# Design review: a minibinder against L-arabinolactonase

The target was L-arabinolactonase from Arthrobacter.

Target sequence: MASSEWQILSSHAHQLGEGLRIIGGTVHWVDLLRGELYAWSPESQPQAALVQHHSVPLGVVEQDASGHLIGALGTGIADLTDPNAPQMLATTGLDSARHRVNDGSFAPDGTFWFGTMVHDESAPEGSVWRWDPVSGDLRQVLTGIDIPNGPTFLPDGSVLVADSAAGRILRTTLADPASTELFAEVPGGSPDGMHVDAAGRVWNAVWGGSRLDIYSADGDILGSVPMPMSQVTSVLVTDGVDPLVVVTSAAVGLAAPGPFDGHTLAAPLHHVFPAS

Starting binder sequence: MRLADFSPEELLALIEFADDLARGNPIIRAKFRRRYLREKGLDPDDPAALESPEAREAMLRAFRELAAEVAERYAEEHGGLDLNEIRARLLAEI

Folding the sequences together gives this model.
Amino acid sequence: MASSEWQILSSHAHQLGEGLRIIGGTVHWVDLLRGELYAWSPESQPQAALVQHHSVPLGVVEQDASGHLIGALGTGIADLTDPNAPQMLATTGLDSARHRVNDGSFAPDGTFWFGTMVHDESAPEGSVWRWDPVSGDLRQVLTGIDIPNGPTFLPDGSVLVADSAAGRILRTTLADPASTELFAEVPGGSPDGMHVDAAGRVWNAVWGGSRLDIYSADGDILGSVPMPMSQVTSVLVTDGVDPLVVVTSAAVGLAAPGPFDGHTLAAPLHHVFPAS
Amino acid sequence: MRLADFSPEELLALIEFADDLARGNPIIRAKFRRRYLREKGLDPDDPAALESPEAREAMLRAFRELAAEVAERYAEEHGGLDLNEIRARLLAEI
Repeated sequence: MASSEWQILSSHAHQLGEGLRIIGGTVHWVDLLRGELYAWSPESQPQAALVQHHSVPLGVVEQDASGHLIGALGTGIADLTDPNAPQMLATTGLDSARHRVNDGSFAPDGTFWFGTMVHDESAPEGSVWRWDPVSGDLRQVLTGIDIPNGPTFLPDGSVLVADSAAGRILRTTLADPASTELFAEVPGGSPDGMHVDAAGRVWNAVWGGSRLDIYSADGDILGSVPMPMSQVTSVLVTDGVDPLVVVTSAAVGLAAPGPFDGHTLAAPLHHVFPAS
Repeated sequence: MRLADFSPEELLALIEFADDLARGNPIIRAKFRRRYLREKGLDPDDPAALESPEAREAMLRAFRELAAEVAERYAEEHGGLDLNEIRARLLAEI
């Protein structure tokens, strides 16, 4: 697909565009390192609007079943429904000088799963955490990963976790998350954000690979989509009559970013992946 | 071939480029650390494997050496340096 077919949604290049989600029927994403939340819809202005800003890293914001906005913020979880009054719901207790939140998502059972990682030095001290909003319980469920992305939940009840530094996507379960098996090896890049579309296909943003990879639910490659950005970070396929593929990227760490690096792009699904 | 084959300006740019990649990008840091430890027969999942400043500095020197090797091969093919292309080749190596 030619680069001229992608629409730029962002008004500027983000340091670390991430966390694509639908909230209230509109597309949202973060600039993680700037603590910023953006919103966009086809009916809105030509470019996305900044809708929240926080003084600490913001990994993702997702709407819960009650309509509240739950965010992975700093080193914990916050209620961000009122953008002027964030309320911390749980903290990992990790030192924010060394650690930060990364990606995250609600599981089908209503618990919230999110990753943490070391950001100041390299170490395999990243974890996936599970927070139960009913009990308030917060615990590590998978440890010893440098940079965890996802988790992403499949319709069959399995859970995918991207081990970005090791170049692999792991499969586990809600009941026994520490017991992992290989879902896919990701050559020529690092697996970042994942999304399960309405057809049950797994989309993966491949950081440093300038592409999206698309898998069956069993981990078989169905295709790959070249992207005009190098550091592709998150992907979302919208629902409805005319679905869009939305893709974020990061400009941080590039010596000479190109015109799309750090931007959020959109294109119709049938242009991006015409296979039925 | 090595540092001696580049101009002083090219060598400085390459060293700064390698240092900026190692400091500024956690994915690149983690990927190279895992490669470096495996090459030494050490466990890349052991958080204690690079605790000393001496060990971390040795790893950084190894990264600069890899960057120089990649840059040298690129320059032999193309007659100069392109830091974006060298970055892409480094990512493929690690």

All structures and shifts in binding described here were computed, and none was confirmed by measurement.

## G24T/L91H

The binder's Gly24, in helix 1, had no steady partner, while Leu91, in helix 4, lay against target Trp207. With G24T/L91H in place, predicted binding rose, and both changes were carried forward.

His91 kept the Trp207 contact, reached target Gly189 and hydrogen-bonded to Ser190, whereas Thr24 only grazed target Val252 and Gly253. Binder Asn25 gained hydrogen bonds to target Gln231 and the Gly253 backbone. Binder Asn25 and Ile28 left Trp207, and Pro26 left target Met117. The new polar contacts may have outweighed the lost packing, though neither change was tested alone.

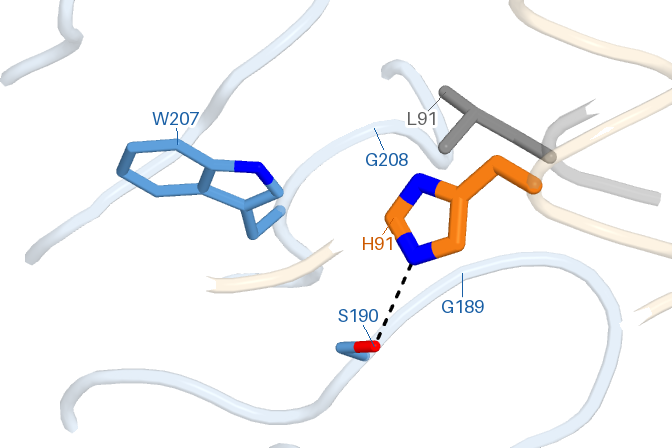
L91H beside target Gly189, Ser190, Trp207 and Gly208, with the old side chain gray, the new one orange and target residues blue. Only one of the repeated predictions is pictured each time, with dashes for its possible hydrogen bonds; a bond that most other predictions lack is treated as absent in the text.

## A30M/D45N

Ala30, in binder helix 2, sat against target Asp146, and the binder's loop residue Asp45 brushed target Pro124 and Gly144. Of the running best and this candidate, the better predicted binder was by far the running best.

The candidate could not be placed reliably on the target. Methionine may have been too long for the space beside Asp146.

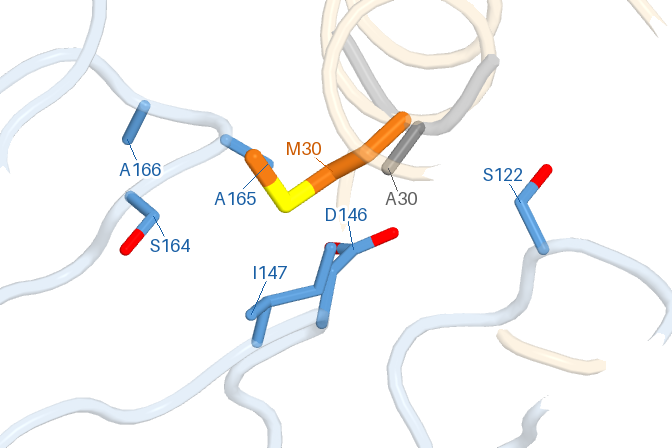
A30M laid onto the earlier pose, near target Asp146, Ile147 and Ala165.

## R33E/N84T

Binder Arg33 formed a salt bridge with target Asp146 and lay along Ser122, Ala123 and Pro124. Binder Asn84 hydrogen-bonded to the backbone of target Ala256. The candidate's modelled affinity was far lower than that of the running best.

No dependable pose emerged. Glutamate would face Asp146 with a like charge, and the shorter threonine might not reach Ala256.

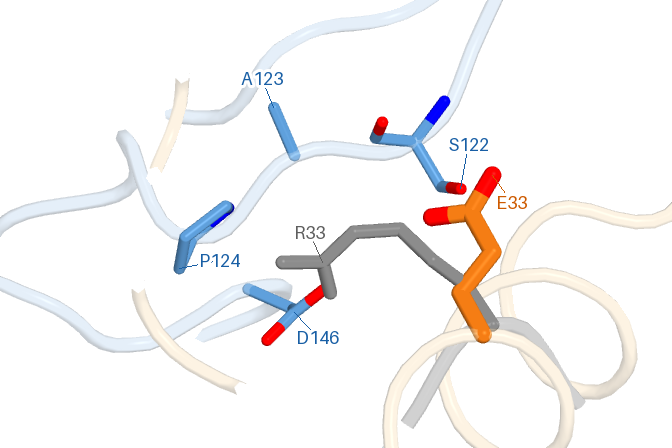
R33E laid onto the earlier pose, near target Ser122, Pro124 and Asp146.

## N25D/H91Q

Binder Asn25 hydrogen-bonded to target Gln231 and the Gly253 backbone, while His91 met target Gly189, Ser190 and Trp207. Relative to the running best, N25D/H91Q sharply lowered the expected affinity.

Its binding mode was unresolved. Aspartate lacks asparagine's hydrogen-bond donor, and glutamine lacks histidine's flat ring, so either loss could have mattered.

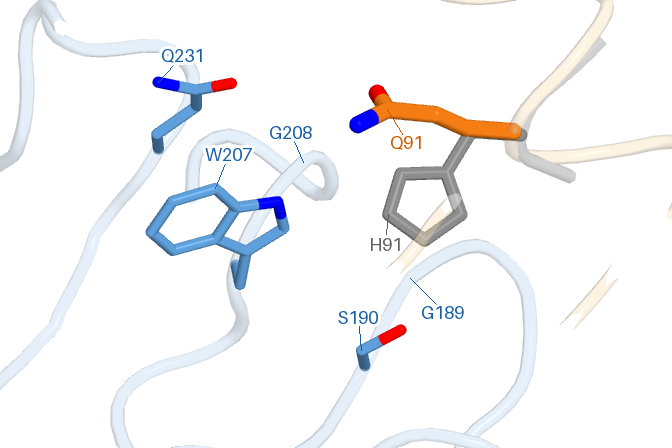
H91Q beside target Gly189, Ser190, Trp207 and Gln231.

## I27L/D45L

Binder Ile27 nestled against target Ile147, Ser190 and Trp207, and Asp45 skimmed target Pro124 and Gly144. Carrying I27L/D45L, the binder greatly underperformed the running best in predicted binding.

Leu27 kept those partners and added target Ser164, while Leu45 remained peripheral. Binder Arg29 moved its hydrogen bond from the backbone of target His119 to that of Asp120, and binder Arg33 lost touch with Pro124. These modest shifts did not explain so large a drop.

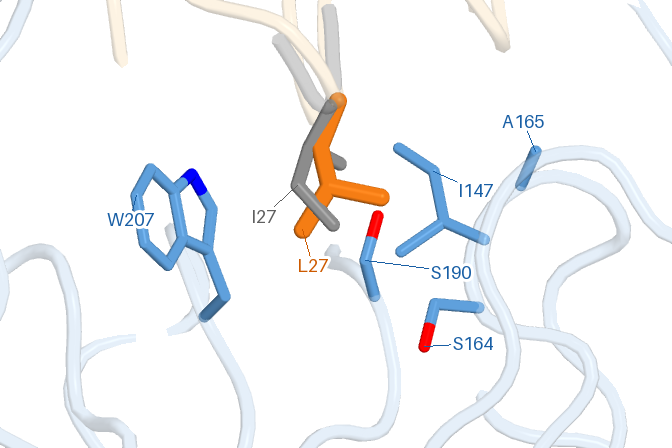
I27L among target Ile147, Ser164, Ser190 and Trp207.

## R34A/P44A

Binder Arg34 formed a salt bridge with target Asp146 and touched Ala165, whereas Pro44 scarcely reached target Pro124. With R34A/P44A in place, computed binding fell steeply.

No trustworthy complex was obtained. Alanine could not preserve the salt bridge, a plausible cause, although removing proline might also have loosened the binder's loop.

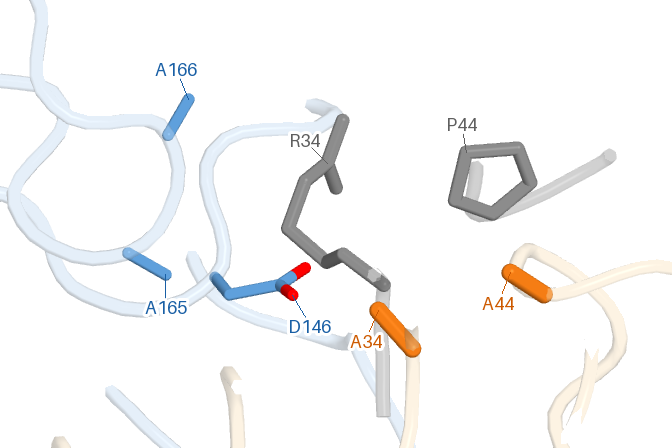
R34A/P44A with target Asp146, Ala165 and Ala166.

## R29L/R33Y

Binder Arg29 hydrogen-bonded to the backbone of target His119 and rested on Glu121 and Ser122, while Arg33 paired with target Asp146. Between this candidate and the running best, the prediction strongly favored the running best.

The new contacts were uncertain. Both changes removed positive charge facing an acidic surface, which probably cost attraction that leucine and tyrosine could not replace.

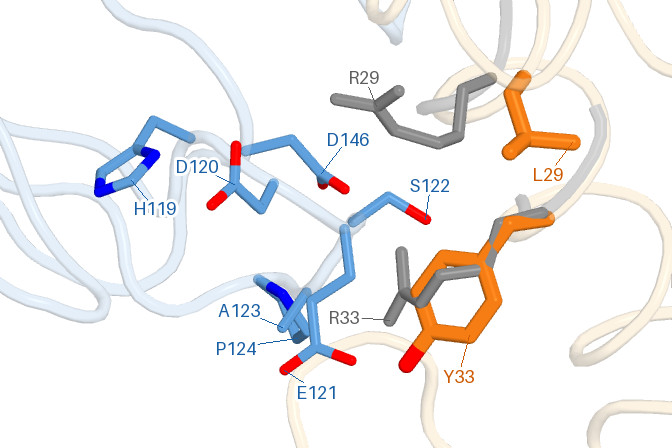
R29L/R33Y laid onto the earlier pose, near target His119, Glu121, Ser122 and Asp146.

## T24I/R29S

Binder Thr24 lightly touched target Val252 and Gly253, and Arg29 reached the target loop around Glu121. The expected affinity of T24I/R29S was far below that of the running best.

The candidate had no convincing placement. Serine was probably too short to reach the backbone of target His119, though a contribution from isoleucine could not be excluded.

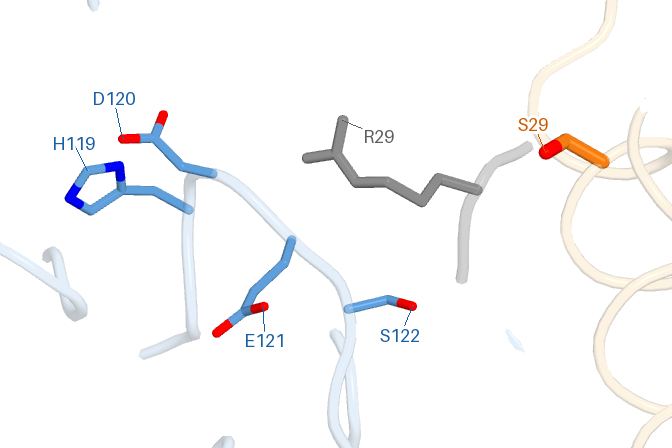
R29S laid onto the earlier pose, beside target His119 through Ser122.

## A30R/R34V

Binder Ala30 and Arg34 both contacted target Asp146, the latter through a salt bridge. Relative to the running best, A30R/R34V greatly reduced the modelled affinity.

No reliable pose was found. An arginine one helical turn earlier apparently could not stand in for Arg34, perhaps because position 30 offered too little room.

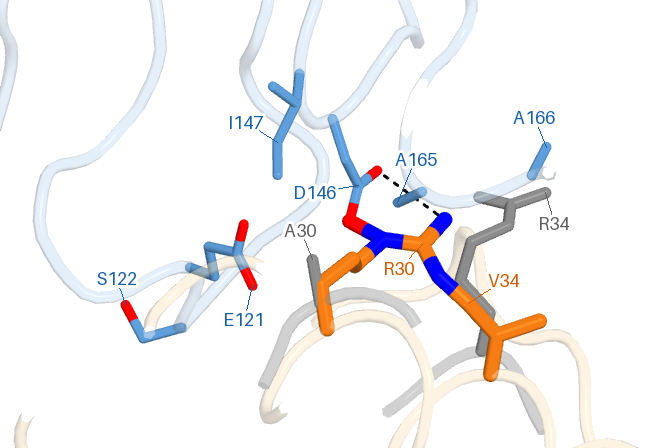
A30R/R34V near target Glu121, Asp146 and Ala165.

## R29K/R33T

Binder Arg29 held the backbone of target His119, and Arg33 spanned the target's Ser122 loop and Asp146. The binder carrying R29K/R33T trailed far behind the running best in predicted binding.

Its position on the target was uncertain. Lysine kept the charge but not arginine's hydrogen-bonding geometry, and threonine could form no salt bridge. Either might have been responsible.

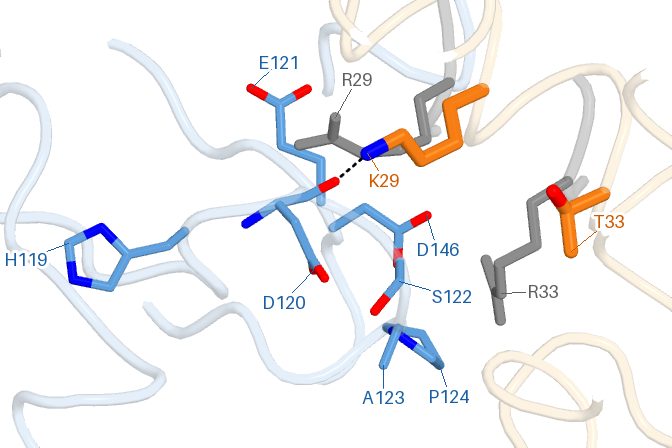
R29K/R33T near target His119, Glu121, Ser122 and Asp146.

## R29M/D45K

Binder Arg29 engaged target His119, Glu121 and Ser122, while Asp45 only bordered target Pro124 and Gly144. With R29M/D45K in place, predicted binding dropped sharply.

Met29 merely brushed target Asp120, and Lys45 stayed marginal. Binder Pro26 gained contact with target Met117, and both it and Ala30 reached target Glu121. However, binder Asn25 and Lys31 lost their hydrogen bonds to the backbones of target Gly253 and Gly189, respectively. This suggested that length without charge or a hydrogen-bond donor was insufficient at position 29.

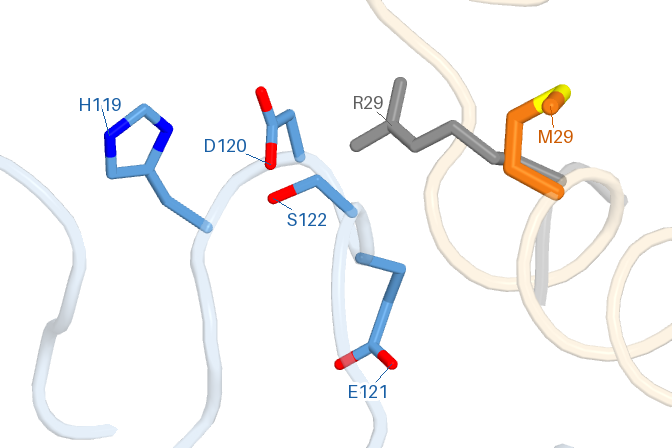
R29M beside target His119, Asp120, Glu121 and Ser122.

## F17I/A30K

Phe17, in binder helix 1, leaned on target Ala255, and Ala30 abutted target Asp146. Of the two designs, the running best was predicted to bind much better than F17I/A30K.

The complex was poorly defined. Lysine's charge should complement Asp146, so crowding at position 30 again seemed plausible, as did a cost from losing the phenylalanine ring.

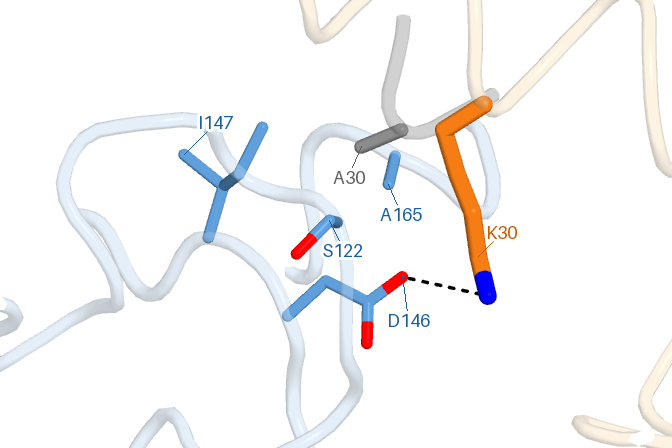
A30K near target Ser122, Asp146, Ile147 and Ala165.

## D20Y/R87L

Asp20, in binder helix 1, had no lasting target contact. Arg87, in helix 4, hydrogen-bonded to target Ser230 and touched Leu254. The candidate's computed affinity was higher than that of the running best, and D20Y/R87L was carried forward alongside G24T/L91H.

Tyr20 lay across target Gly253, Leu254 and Ala255 and hydrogen-bonded to the Leu254 backbone. Leu87 only grazed that loop, and binder Pro26 gained contact with target Trp207. An aromatic ring can cover a loop with small side chains, so tyrosine seemed the likelier contributor, although the changes were not separated.

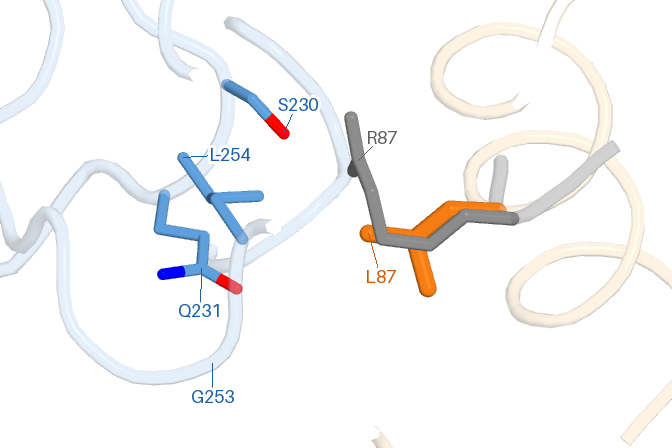
R87L near target Ser230, Gln231, Gly253 and Leu254.

## R56F/H91L

In the new running best, Arg56 of binder helix 3 formed a salt bridge with target Glu121, and His91 rested on target Gly189 and Gly208. Relative to that design, R56F/H91L lowered the predicted affinity by a wide margin.

Phe56 scarcely reached target Ser122, and Leu91 returned to target Trp207. Binder Leu21, Pro26 and Ile28 gained contacts with target Gly253, Met117 and Trp207, respectively, but Tyr20 lost its packing. The added nonpolar contacts apparently did not repay that loss and the missing salt bridge.

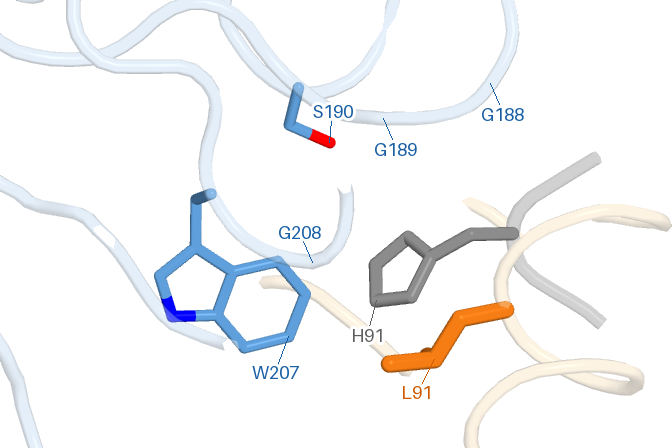
H91L near target Gly189, Ser190, Trp207 and Gly208.

## K31L/L87M

Binder Lys31 lay against target Ala165 and hydrogen-bonded to the Gly189 backbone, while Leu87 skimmed target Gly253 and Leu254. Carrying K31L/L87M, the binder fell far short of the running best in modelled binding.

No credible pose resulted. Leucine's side chain cannot donate a hydrogen bond, making position 31 the more likely, though unproven, source of the drop.

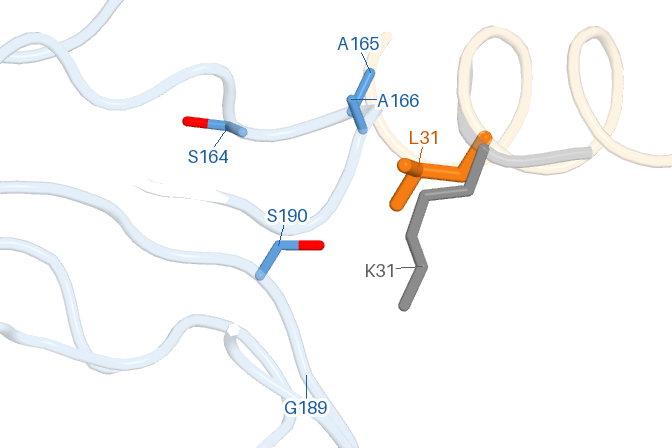
K31L laid onto the earlier pose, near target Ala165, Gly189 and Ser190.

## R34A/D46Y

Binder Arg34 paired with target Asp146 and touched Ala165 and Ala166, but also lay near the like-charged target Arg168. Binder Asp46 brushed target Pro124. With R34A/D46Y in place, expected binding fell heavily.

The binder could not be positioned with confidence. As with the earlier replacements of Arg34, losing the salt bridge probably outweighed any relief from repulsion.

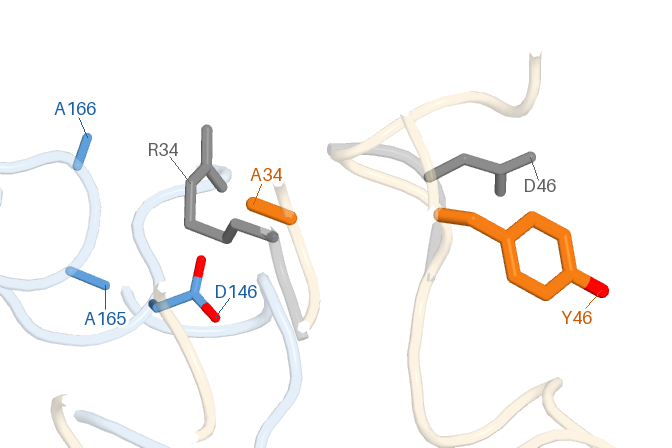
R34A/D46Y laid onto the earlier pose, with target Asp146, Ala165 and Ala166.

## D20Y/G24T/R87L/L91H

The best design overall carried D20Y/G24T/R87L/L91H. It was predicted to bind far better than the starting binder, with a confidently modelled interface.

Final binder sequence: MRLADFSPEELLALIEFADYLARTNPIIRAKFRRRYLREKGLDPDDPAALESPEAREAMLRAFRELAAEVAERYAEEHGGLDLNEILARLHAEI

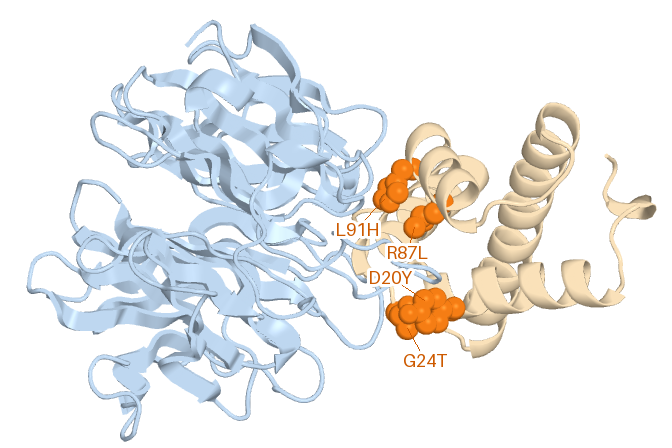
The whole final complex, with the target pale blue, the binder pale orange and side chains that differ from the start as orange spheres.

## What the predictions favored

Because changes came in pairs, preferences at single positions remained inferences. Binder helix 2 carried much of the interface. The predictions favored Arg33 and Arg34 against target Asp146, Arg29 and helix 3's Arg56 at the target's Glu121 loop, and Lys31 as a donor to the backbone of target Gly189. They also favored a small residue at binder position 30, and Ile27 against target Ile147 and Trp207.

Along the target loop from Gly253 to Ala256, the preferred binder offered aromatic rings at positions 17 and 20 and hydrogen-bonding asparagines at 25 and 84. Histidine suited binder position 91, near target Gly189, while Thr24 and Leu87 made little direct contact.

The changes to avoid were those that replaced the binder's basic residues facing the target from helices 2 and 3, enlarged Ala30, or gave up Asn25 or His91. Even conservative swaps, I27L and R29K, belonged to candidates with far weaker predicted binding.